Designing a minibinder against a DUF3291 domain-containing protein from Actinomycetota

Target sequence: MSRSSAEFTVCRSSRPASSPSQGSIRPVNHGPAYAGGVAELAQVNVAVPRAPLDDPVMSGFANAFDAVARLAEAAPGFVWRLDAGSGHAIVASDGGAGLVVNVSVWRDYRSLHEFVYRSAHGRALLRRREWFARTPQPSTALWWVPDGGRPGVEQALARLRYLRDHGPSPQAFSLLCRFTADGRPLGRRR

Starting binder: EEEILEKAKKKLRKYFEEDRKKGDTPDEEEVAEFVLYIKDRKFGDDHEDLFEELLEYAAELMQE

In silico complex, binder last:
């Protein structure tokens, strides 16, 4: 195999997250200052493109991405998404074709799940294997942020790395293995 | 009696088996989408506990 051991570059060297098994990275709500705020659900998804984004085989992706982004912004329970402007995807440098990064914040699980399932882009989701490879590691991580929290690329990628390194936990979890905002597992756990 | 859940589990297991016959397996996003599809058709909004059990079963199938 001629591929180097590619790791996506966390954008601009955040200093950050040394093995963040600690709750010290979680948003902390203290005392009276927490009045009125409600934790919101952050999501990061990364996708490994099959070719450079300017390659003709990727030509449909930009339109699909823009359409999905607009539908997300109109969906019930949408709060915010990380946007590069002008419909451009955010790409983390990895020395190769790049890693497409999507970050968004939703009011709750229901809102995110409804969007994922009921996306007018069911056809775009069916076509994602034309543009992106399956990976053996998790591609999506979830975590709770305090009201108004707006994670950047570096924080989001650190959460995904945490999930990959430790499995689901209150600090970073998956679509199938979920946690409440106060850190309890949702449903049964072993 | 949870006949609805058992039917949902059979449908999810068949979904995994179809991919595995081809030497592949669905990723977590695909599984989550399919579980939500099942929820919509079989549970509606009134059976969150059954939905949570189905998600747990999906996670178990992912590890097989």
């Amino acid at each position: 195999m001629s591929r180097s051991s590619a790791e996506f570059t966390v954008c601009r060297s955040s200093r950050p997250a040394s093995s963040p098994s600690q709750g010290s990275i979680r948003p902390v709500n203290h005392g009276p200052a927490y009045a009125g705020g409600v934790a919101e659900l952050a999501q990061v998804n990364v996708a490994v493109p099959r070719a450079p984004l300017d390659d003709p085989v990727m030509s449909g992706f930009a339109n699909a991405f823009d359409a999905v982004a607009r539908l997300a912004e109109a969906a019930p329970g949408f709060v915010w998404r990380l946007d590069a402007g002008s419909g451009h995807a955010i790409v983390a440098s990895d020395g190769g074709a790049g890693l497409v990064v999507n970050v968004s914040v939703w009011r709750d699980y229901r809102s995110l799940h409804e969007f994922v399932y009921r996306s007018a882009h069911g056809r775009a989701l069916l076509r994602r294997r034309e543009w992106f490879a399956r990976t053996p590691q998790p591609s999506t991580a979830l975590w709770w942020v305090p009201d108004g929290g707006r994670p950047g690329v570096e924080q989001a990628l650190a959460r995904l790395r945490y999930l990959r390194d430790h499995g689901p936990s209150p600090q970073a979890f998956s679509l199938l293995c979920r946690f409440t905002a106060d850190g309890r597992p949702l449903g049964r756990r072993r | 009696e949870e006949e609805i859940l058992e039917k949902a589990k059979k449908k999810l297991r068949k979904y995994f088996e179809e991919d595995r016959k081809k030497g592949d397996t669905p990723d977590e996003e695909e599984v989550a989408e399919f579980v939500l599809y099942i929820k919509d058709r079989k549970f509606g909004d009134d059976h969150e506990d059954l939905f949570e059990e189905l998600l747990e079963y999906a996670a178990e199938l992912m590890q097989e």

All structures and binding outcomes here are computed predictions, untested by experiment.

1. Is predicted binding better after the binder edits Glu33→Met, Leu36→Tyr, Asp40→Lys and Ala59→Gln? Better, yes, and this design becomes the running best. Met33 gives up a salt bridge to target Arg128 but adds packing against Ala120 and Leu125. Tyr36 hydrogen-bonds to the target's His113 and Leu175 backbone, Lys40 pairs with its Glu114, and Gln59 bonds to its Leu176 backbone. The four arrive together, so none can claim the gain alone.

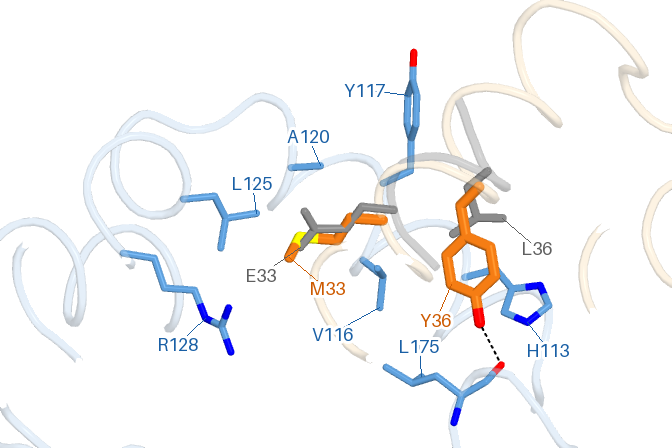
Leu36→Tyr and Glu33→Met near target His113, Val116 and Leu125, with old side chains gray, new ones orange and target residues blue. Throughout, dashed lines are the polar contacts of just the one model drawn; a bond that most other predictions lack is treated as absent in the text.

2. Does Asp24→Asn favour or disfavour binding? It is predicted to disfavour it. This loop aspartate forms salt bridges with target Arg129 and Arg134, whereas asparagine merely rests against Arg134. The two side chains are similar in shape, so charge probably makes the difference.

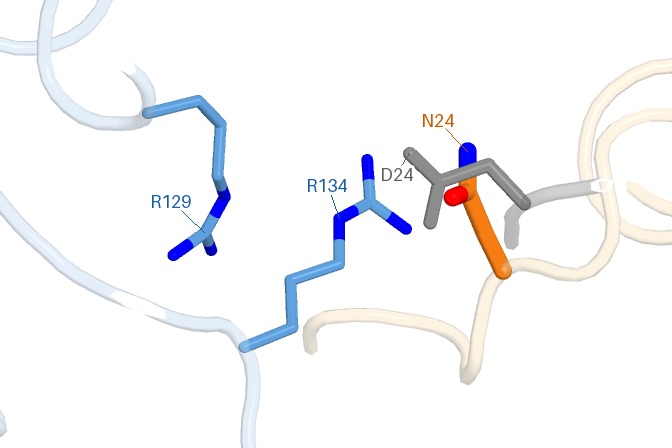
Asp24→Asn beside target Arg129 and Arg134.

3. What happens to affinity with Glu30→Gln? Predicted affinity falls. From helix 2, Glu30 pairs with target Arg128, Arg129 and Arg134, while glutamine keeps only a hydrogen bond to Arg129. A neutral amide seems a poor substitute among these positive charges.

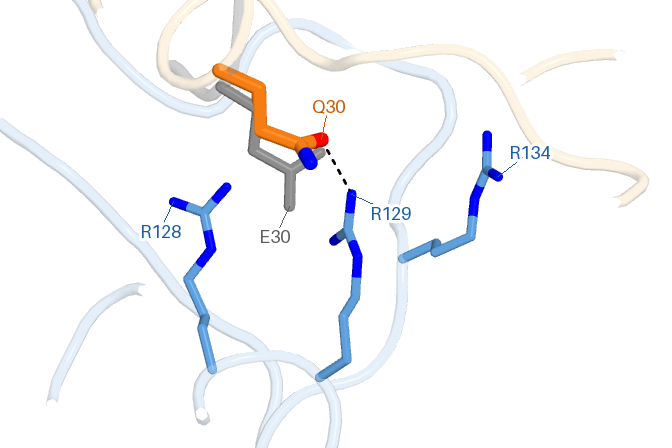
Glu30→Gln beside target Arg128, Arg129 and Arg134.

4. Is binding better after Tyr36→Ile, or not? Better, by prediction, and Ile36 joins the running best. This helix 2 position loses its hydrogen bonds to target His113 and Leu175 yet still lies against His113 and Val116. Nearby, binder Ala32 gains contact with target Leu176. A compact hydrophobic side chain may let the helix settle more snugly.

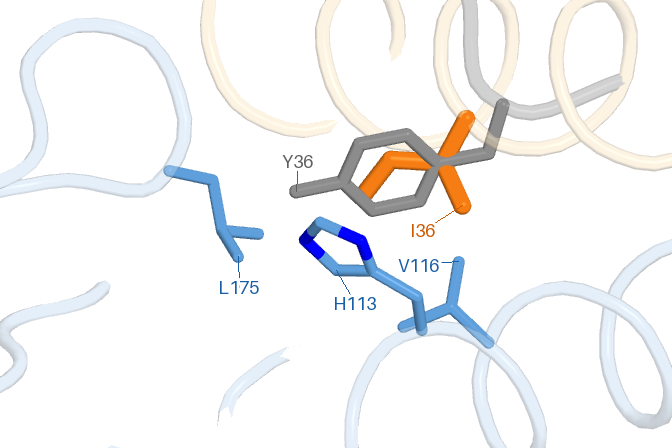
Tyr36→Ile among target His113, Val116 and Leu175.

5. Do Glu52→Asp and Leu55→Asn favour or disfavour binding? They favour modelled binding, and both helix 3 edits enter the running best. The shorter Asp52 keeps the salt bridge to target Arg178 and adds contact with Leu186. Asn55 stays against target Leu176 and hydrogen-bonds to its backbone, which a leucine side chain cannot do. Either edit could be responsible.

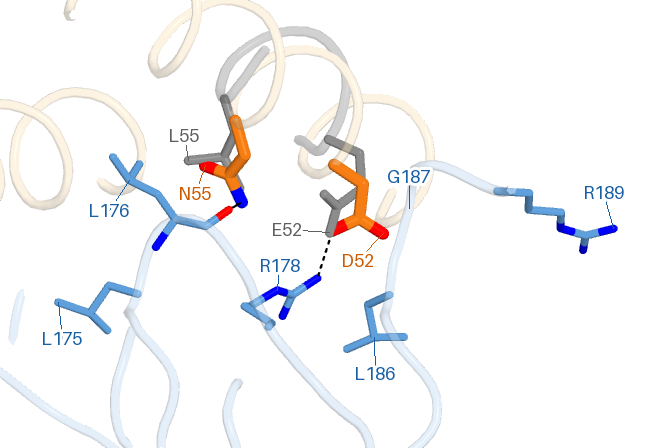
Glu52→Asp and Leu55→Asn near target Leu176, Arg178 and Leu186.

6. How does affinity respond to Asp19→Gln, Ile36→Tyr, Lys40→Glu and Glu56→Val? Computed affinity falls. Binder positions 19 and 40 lose their salt bridges to target Arg129 and Glu114. Tyr36 leaves target Val116, and Val56 touches target Gly187 instead of Arg188. The whole binder also shifts, making blame hard to assign.

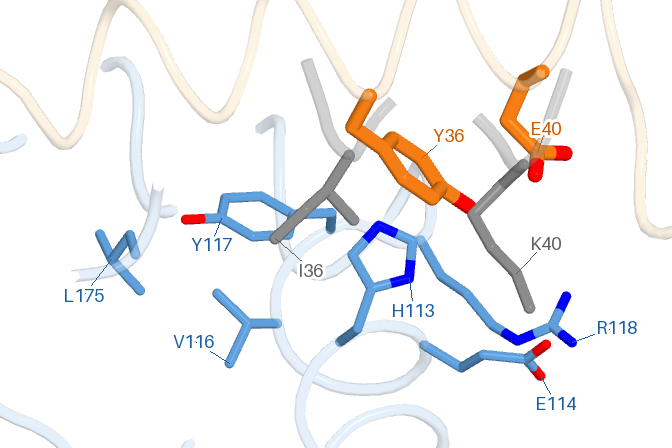
Ile36→Tyr and Lys40→Glu near target His113, Glu114, Tyr117 and Arg118.

7. Is binding better with only Ile36→Tyr and Lys40→Glu? No, it is predicted to be far worse. Glu40 puts a negative charge beside target Glu114, probably turning attraction into repulsion. Tyr36 hydrogen-bonds to that same glutamate but loses target Val116. Why this pair fares worse than design 6, which includes it, is uncertain.

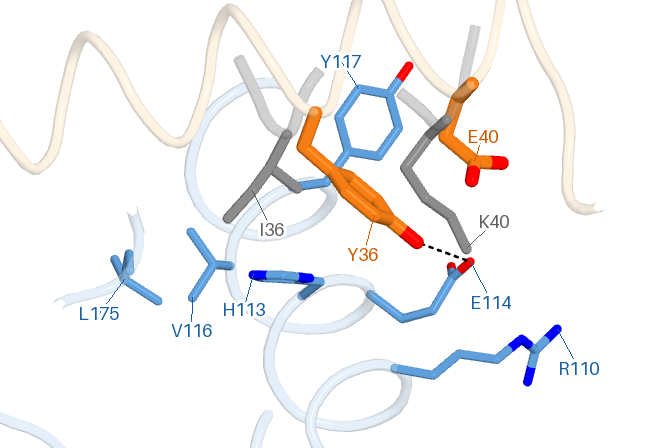
Ile36→Tyr and Lys40→Glu near target Glu114, Val116 and Tyr117.

8. Do Glu56→Val and Gln59→Ala help or hinder binding? They hinder it in the prediction. Val56 trades target Arg188 for Gly187. Ala59 still touches target Leu176, but its methyl group cannot replace glutamine's hydrogen bond to the backbone there. That bond may matter, though this design cannot separate the edits.

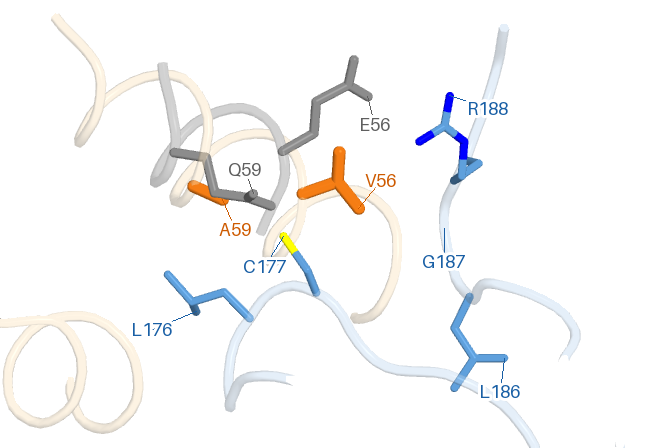
Glu56→Val and Gln59→Ala near target Leu176, Gly187 and Arg188.

9. What happens to affinity with Pro26→Asn, Asp27→Trp, Ala32→Ile and Asp52→Thr? Predicted affinity falls steeply. The binder cannot be placed reliably, so its new contacts are unknown. The edits remove acids that pair with target Arg128, Arg134 and Arg178, replace a rigid loop proline, and add bulk against target Leu175 and Leu176. Any of these might contribute.

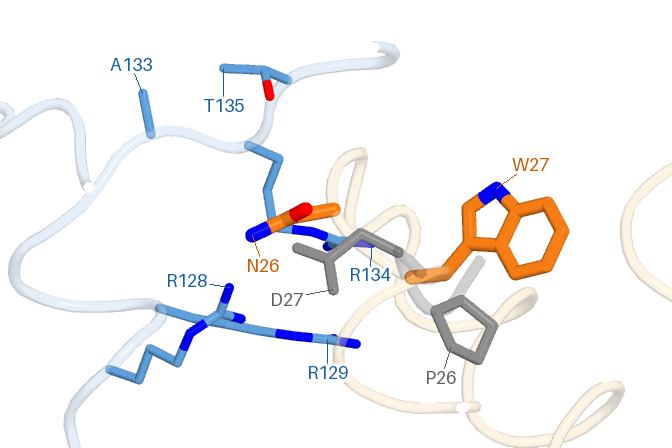
Pro26→Asn and Asp27→Trp, laid onto the earlier design's pose, near target Arg128, Arg129 and Arg134.

10. Does binding improve after Glu30→Gln and Lys40→His? No, modelled binding is worse. Gln30 hydrogen-bonds to target Arg129 and Arg134, and His40 to target Glu114, where both positions previously form salt bridges. Since the glutamine already hurts in design 3, histidine's share is unclear.

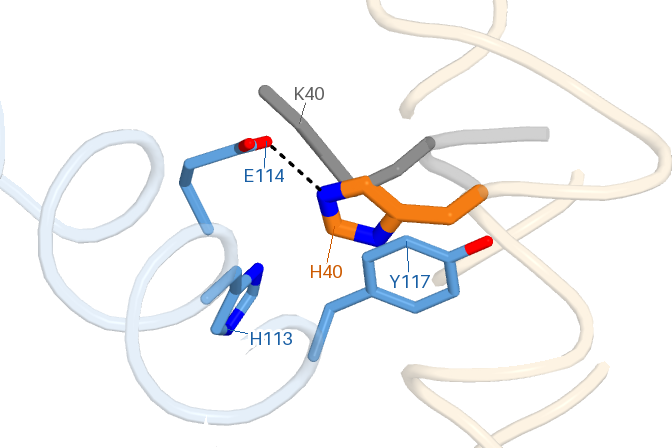
Lys40→His beside target His113, Glu114 and Tyr117.

11. Do Pro26→Gln and Glu28→Gln favour or disfavour binding? They strongly disfavour predicted binding. Position 28 leaves target Leu176 for Phe8 and the Pro136 backbone, and binder Gln59 also loses its packing against Leu176. Position 26 only grazes the target either way, so any role for the proline may lie in shaping the loop.

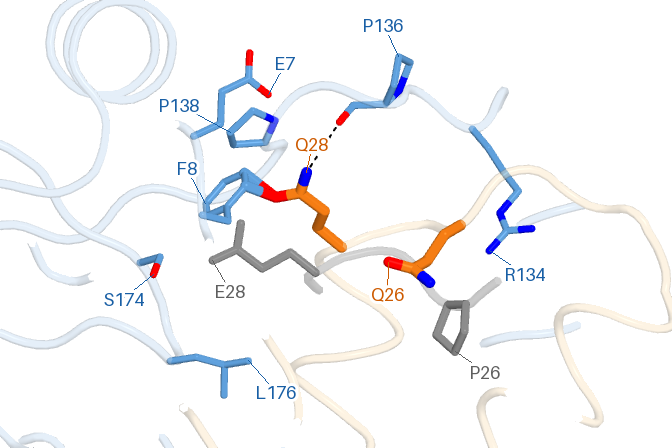
Glu28→Gln and Pro26→Gln near target Phe8, Pro136 and Leu176.

12. Where does affinity go with Ile36→Trp and Glu56→Tyr? It is computed to drop sharply. Trp36 lies against target His113, Glu114 and Tyr117 but leaves Val116, while Tyr56 gains hydrogen bonds to the target backbone at Leu186 and Arg188. The large indole may fit badly enough to outweigh those bonds, though it is not tested alone.

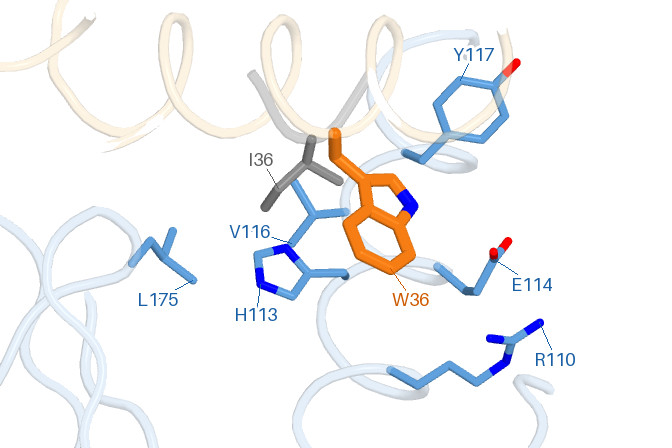
Ile36→Trp among target His113, Glu114, Val116 and Tyr117.

13. Is binding better after Asp19→Gln and Glu29→Gln? Not better; the prediction is about the same, and the running best stays. Position 19, in helix 1, loses its salt bridge to target Arg129. Position 29 swaps backbone hydrogen bonds at target Ser139 and Thr140 for bonds to Asn45 and Ser139. Apparently not every acid is essential.

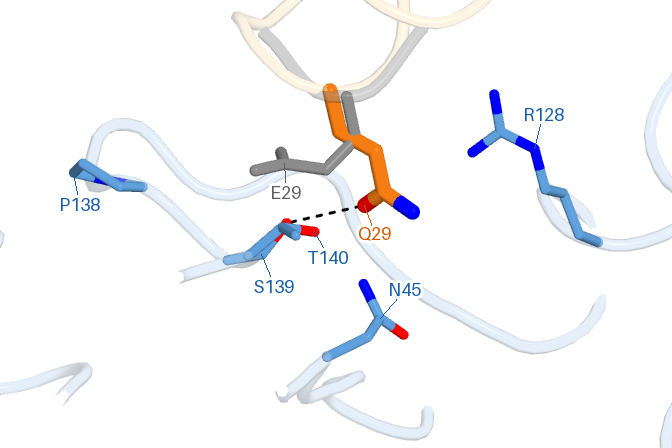
Glu29→Gln near target Asn45, Ser139 and Thr140.

14. Does Glu56→Val alone favour or disfavour binding? It does neither appreciably in the prediction, and is not kept. Glutamate rests against target Arg188, while valine finds no lasting partner. That contact seems dispensable, which points to Gln59→Ala as the likelier cost in design 8.

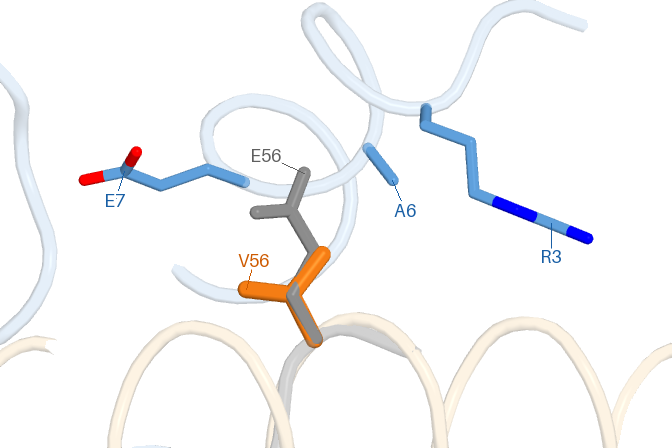
Glu56→Val, with the old binder laid onto the new pose, alongside target Arg3, Ala6 and Glu7.

15. What happens to affinity with Tyr37→Lys, Lys40→Asp, Glu48→Tyr and Glu56→Trp? Expected affinity falls a long way. Positions 40 and 48 lose salt bridges to target Glu114 and Arg178, and position 37 loses target His121. New hydrogen bonds, from Tyr48 to target His113 and from Trp56 to the target's Leu186 backbone, evidently fail to compensate.

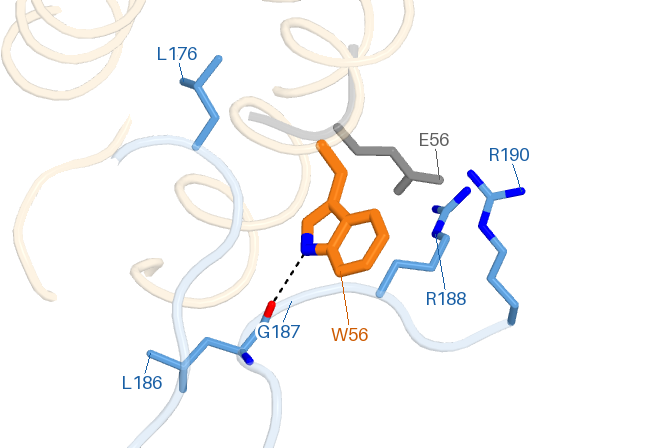
Glu56→Trp near target Leu186, Gly187 and Arg188.

16. Is binding better with Lys40→Asp by itself? No, predicted binding is far worse. Lysine lies along target Tyr117 and pairs with Glu114, while the short, negative aspartate holds neither. Binder Tyr37 and Lys39 lose contacts too. This edit could account for much of the drop in design 15.

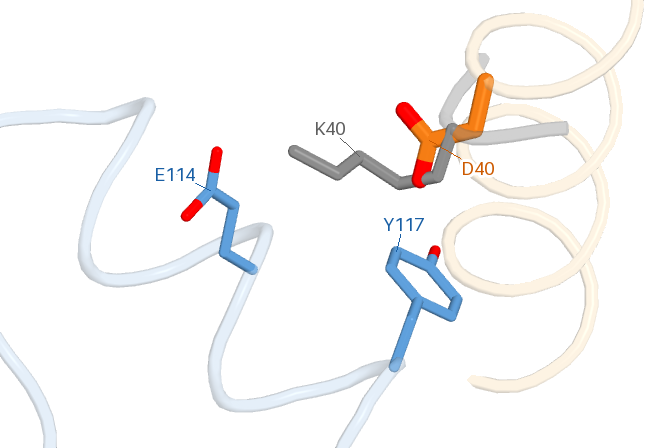
Lys40→Asp beside target Glu114 and Tyr117.

17. Do Glu30→Asp, Lys40→Tyr, Asp52→Glu and Glu56→Met favour or disfavour binding? They disfavour computed binding. Positions 30 and 52 keep their salt bridges, and position 56 moves from target Arg188 to Arg189. Tyr40 preserves packing but has no charge to offer target Glu114. That may be the cost, although binder Asp24 and Asp27 also lose salt bridges.

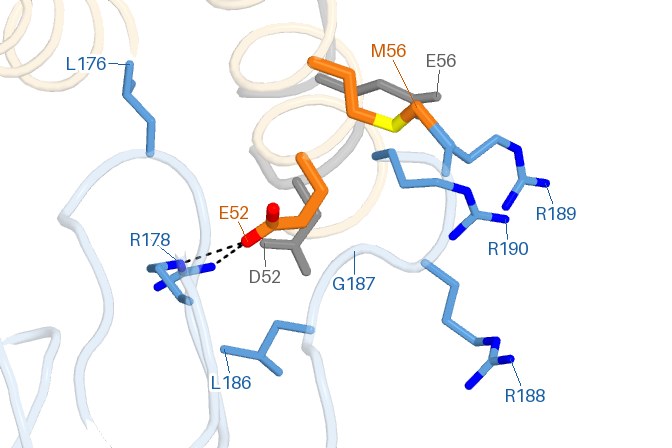
Asp52→Glu and Glu56→Met near target Arg178, Leu186, Arg188 and Arg189.

18. How does affinity change with Asp19→Gln, Thr25→Pro, Glu29→Gln and Ile36→Tyr? It is predicted to fall. The binder shifts, with Gln19 losing target Arg129, Gln29 only brushing the surface and Tyr36 leaving target Val116. Pro25 retains the backbone hydrogen bond to target Arg134. Since design 13 tolerates both glutamines, suspicion falls on the tyrosine or the proline.

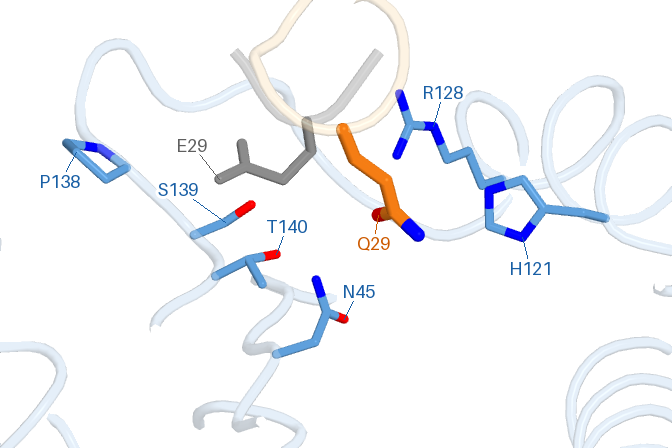
Glu29→Gln near target Asn45, Arg128 and Thr140.

The overall best is design 5, which has a confidently modelled interface and is predicted to bind far better than the start. It carries Glu33→Met, Leu36→Ile, Asp40→Lys, Glu52→Asp, Leu55→Asn and Ala59→Gln.

Final binder: EEEILEKAKKKLRKYFEEDRKKGDTPDEEEVAMFVIYIKKRKFGDDHEDLFDELNEYAQELMQE

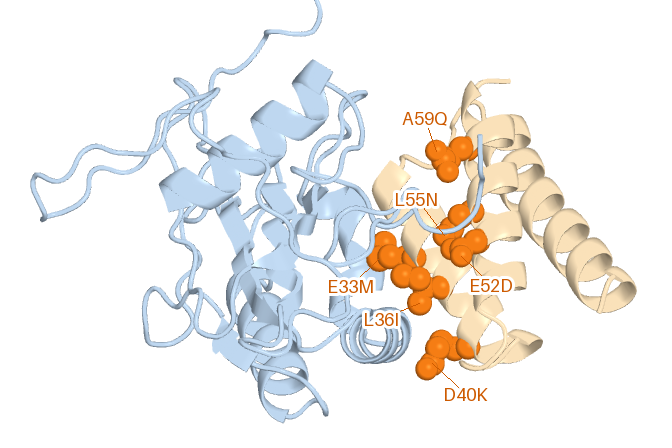
The final complex, with the target pale blue, the binder pale orange and side chains that differ from the start as orange spheres.

So what does this target want? The predictions favour acids at binder positions 24 and 30, which join Asp27 in facing the target's cluster of Arg128, Arg129 and Arg134. Along helix 2 they favour a compact hydrophobic residue at 36, against target His113 and Val116, and a long, positive lysine at 40, against target Glu114 and Tyr117.

With less certainty, because these edits come in groups, they favour methionine at 33 against target Val116 and Leu125, aspartate at 52 for target Arg178, and amides at 55 and 59 that hydrogen-bond to the target's Leu176 backbone. Binder positions 19 and 29 tolerate glutamine, and 56 tolerates valine.

Above all, the predictions argue against an acid at binder position 40. They also disfavour neutralising 24 or 30, placing bulky aromatics at 36, and changing Pro26 and Glu28 together to glutamine.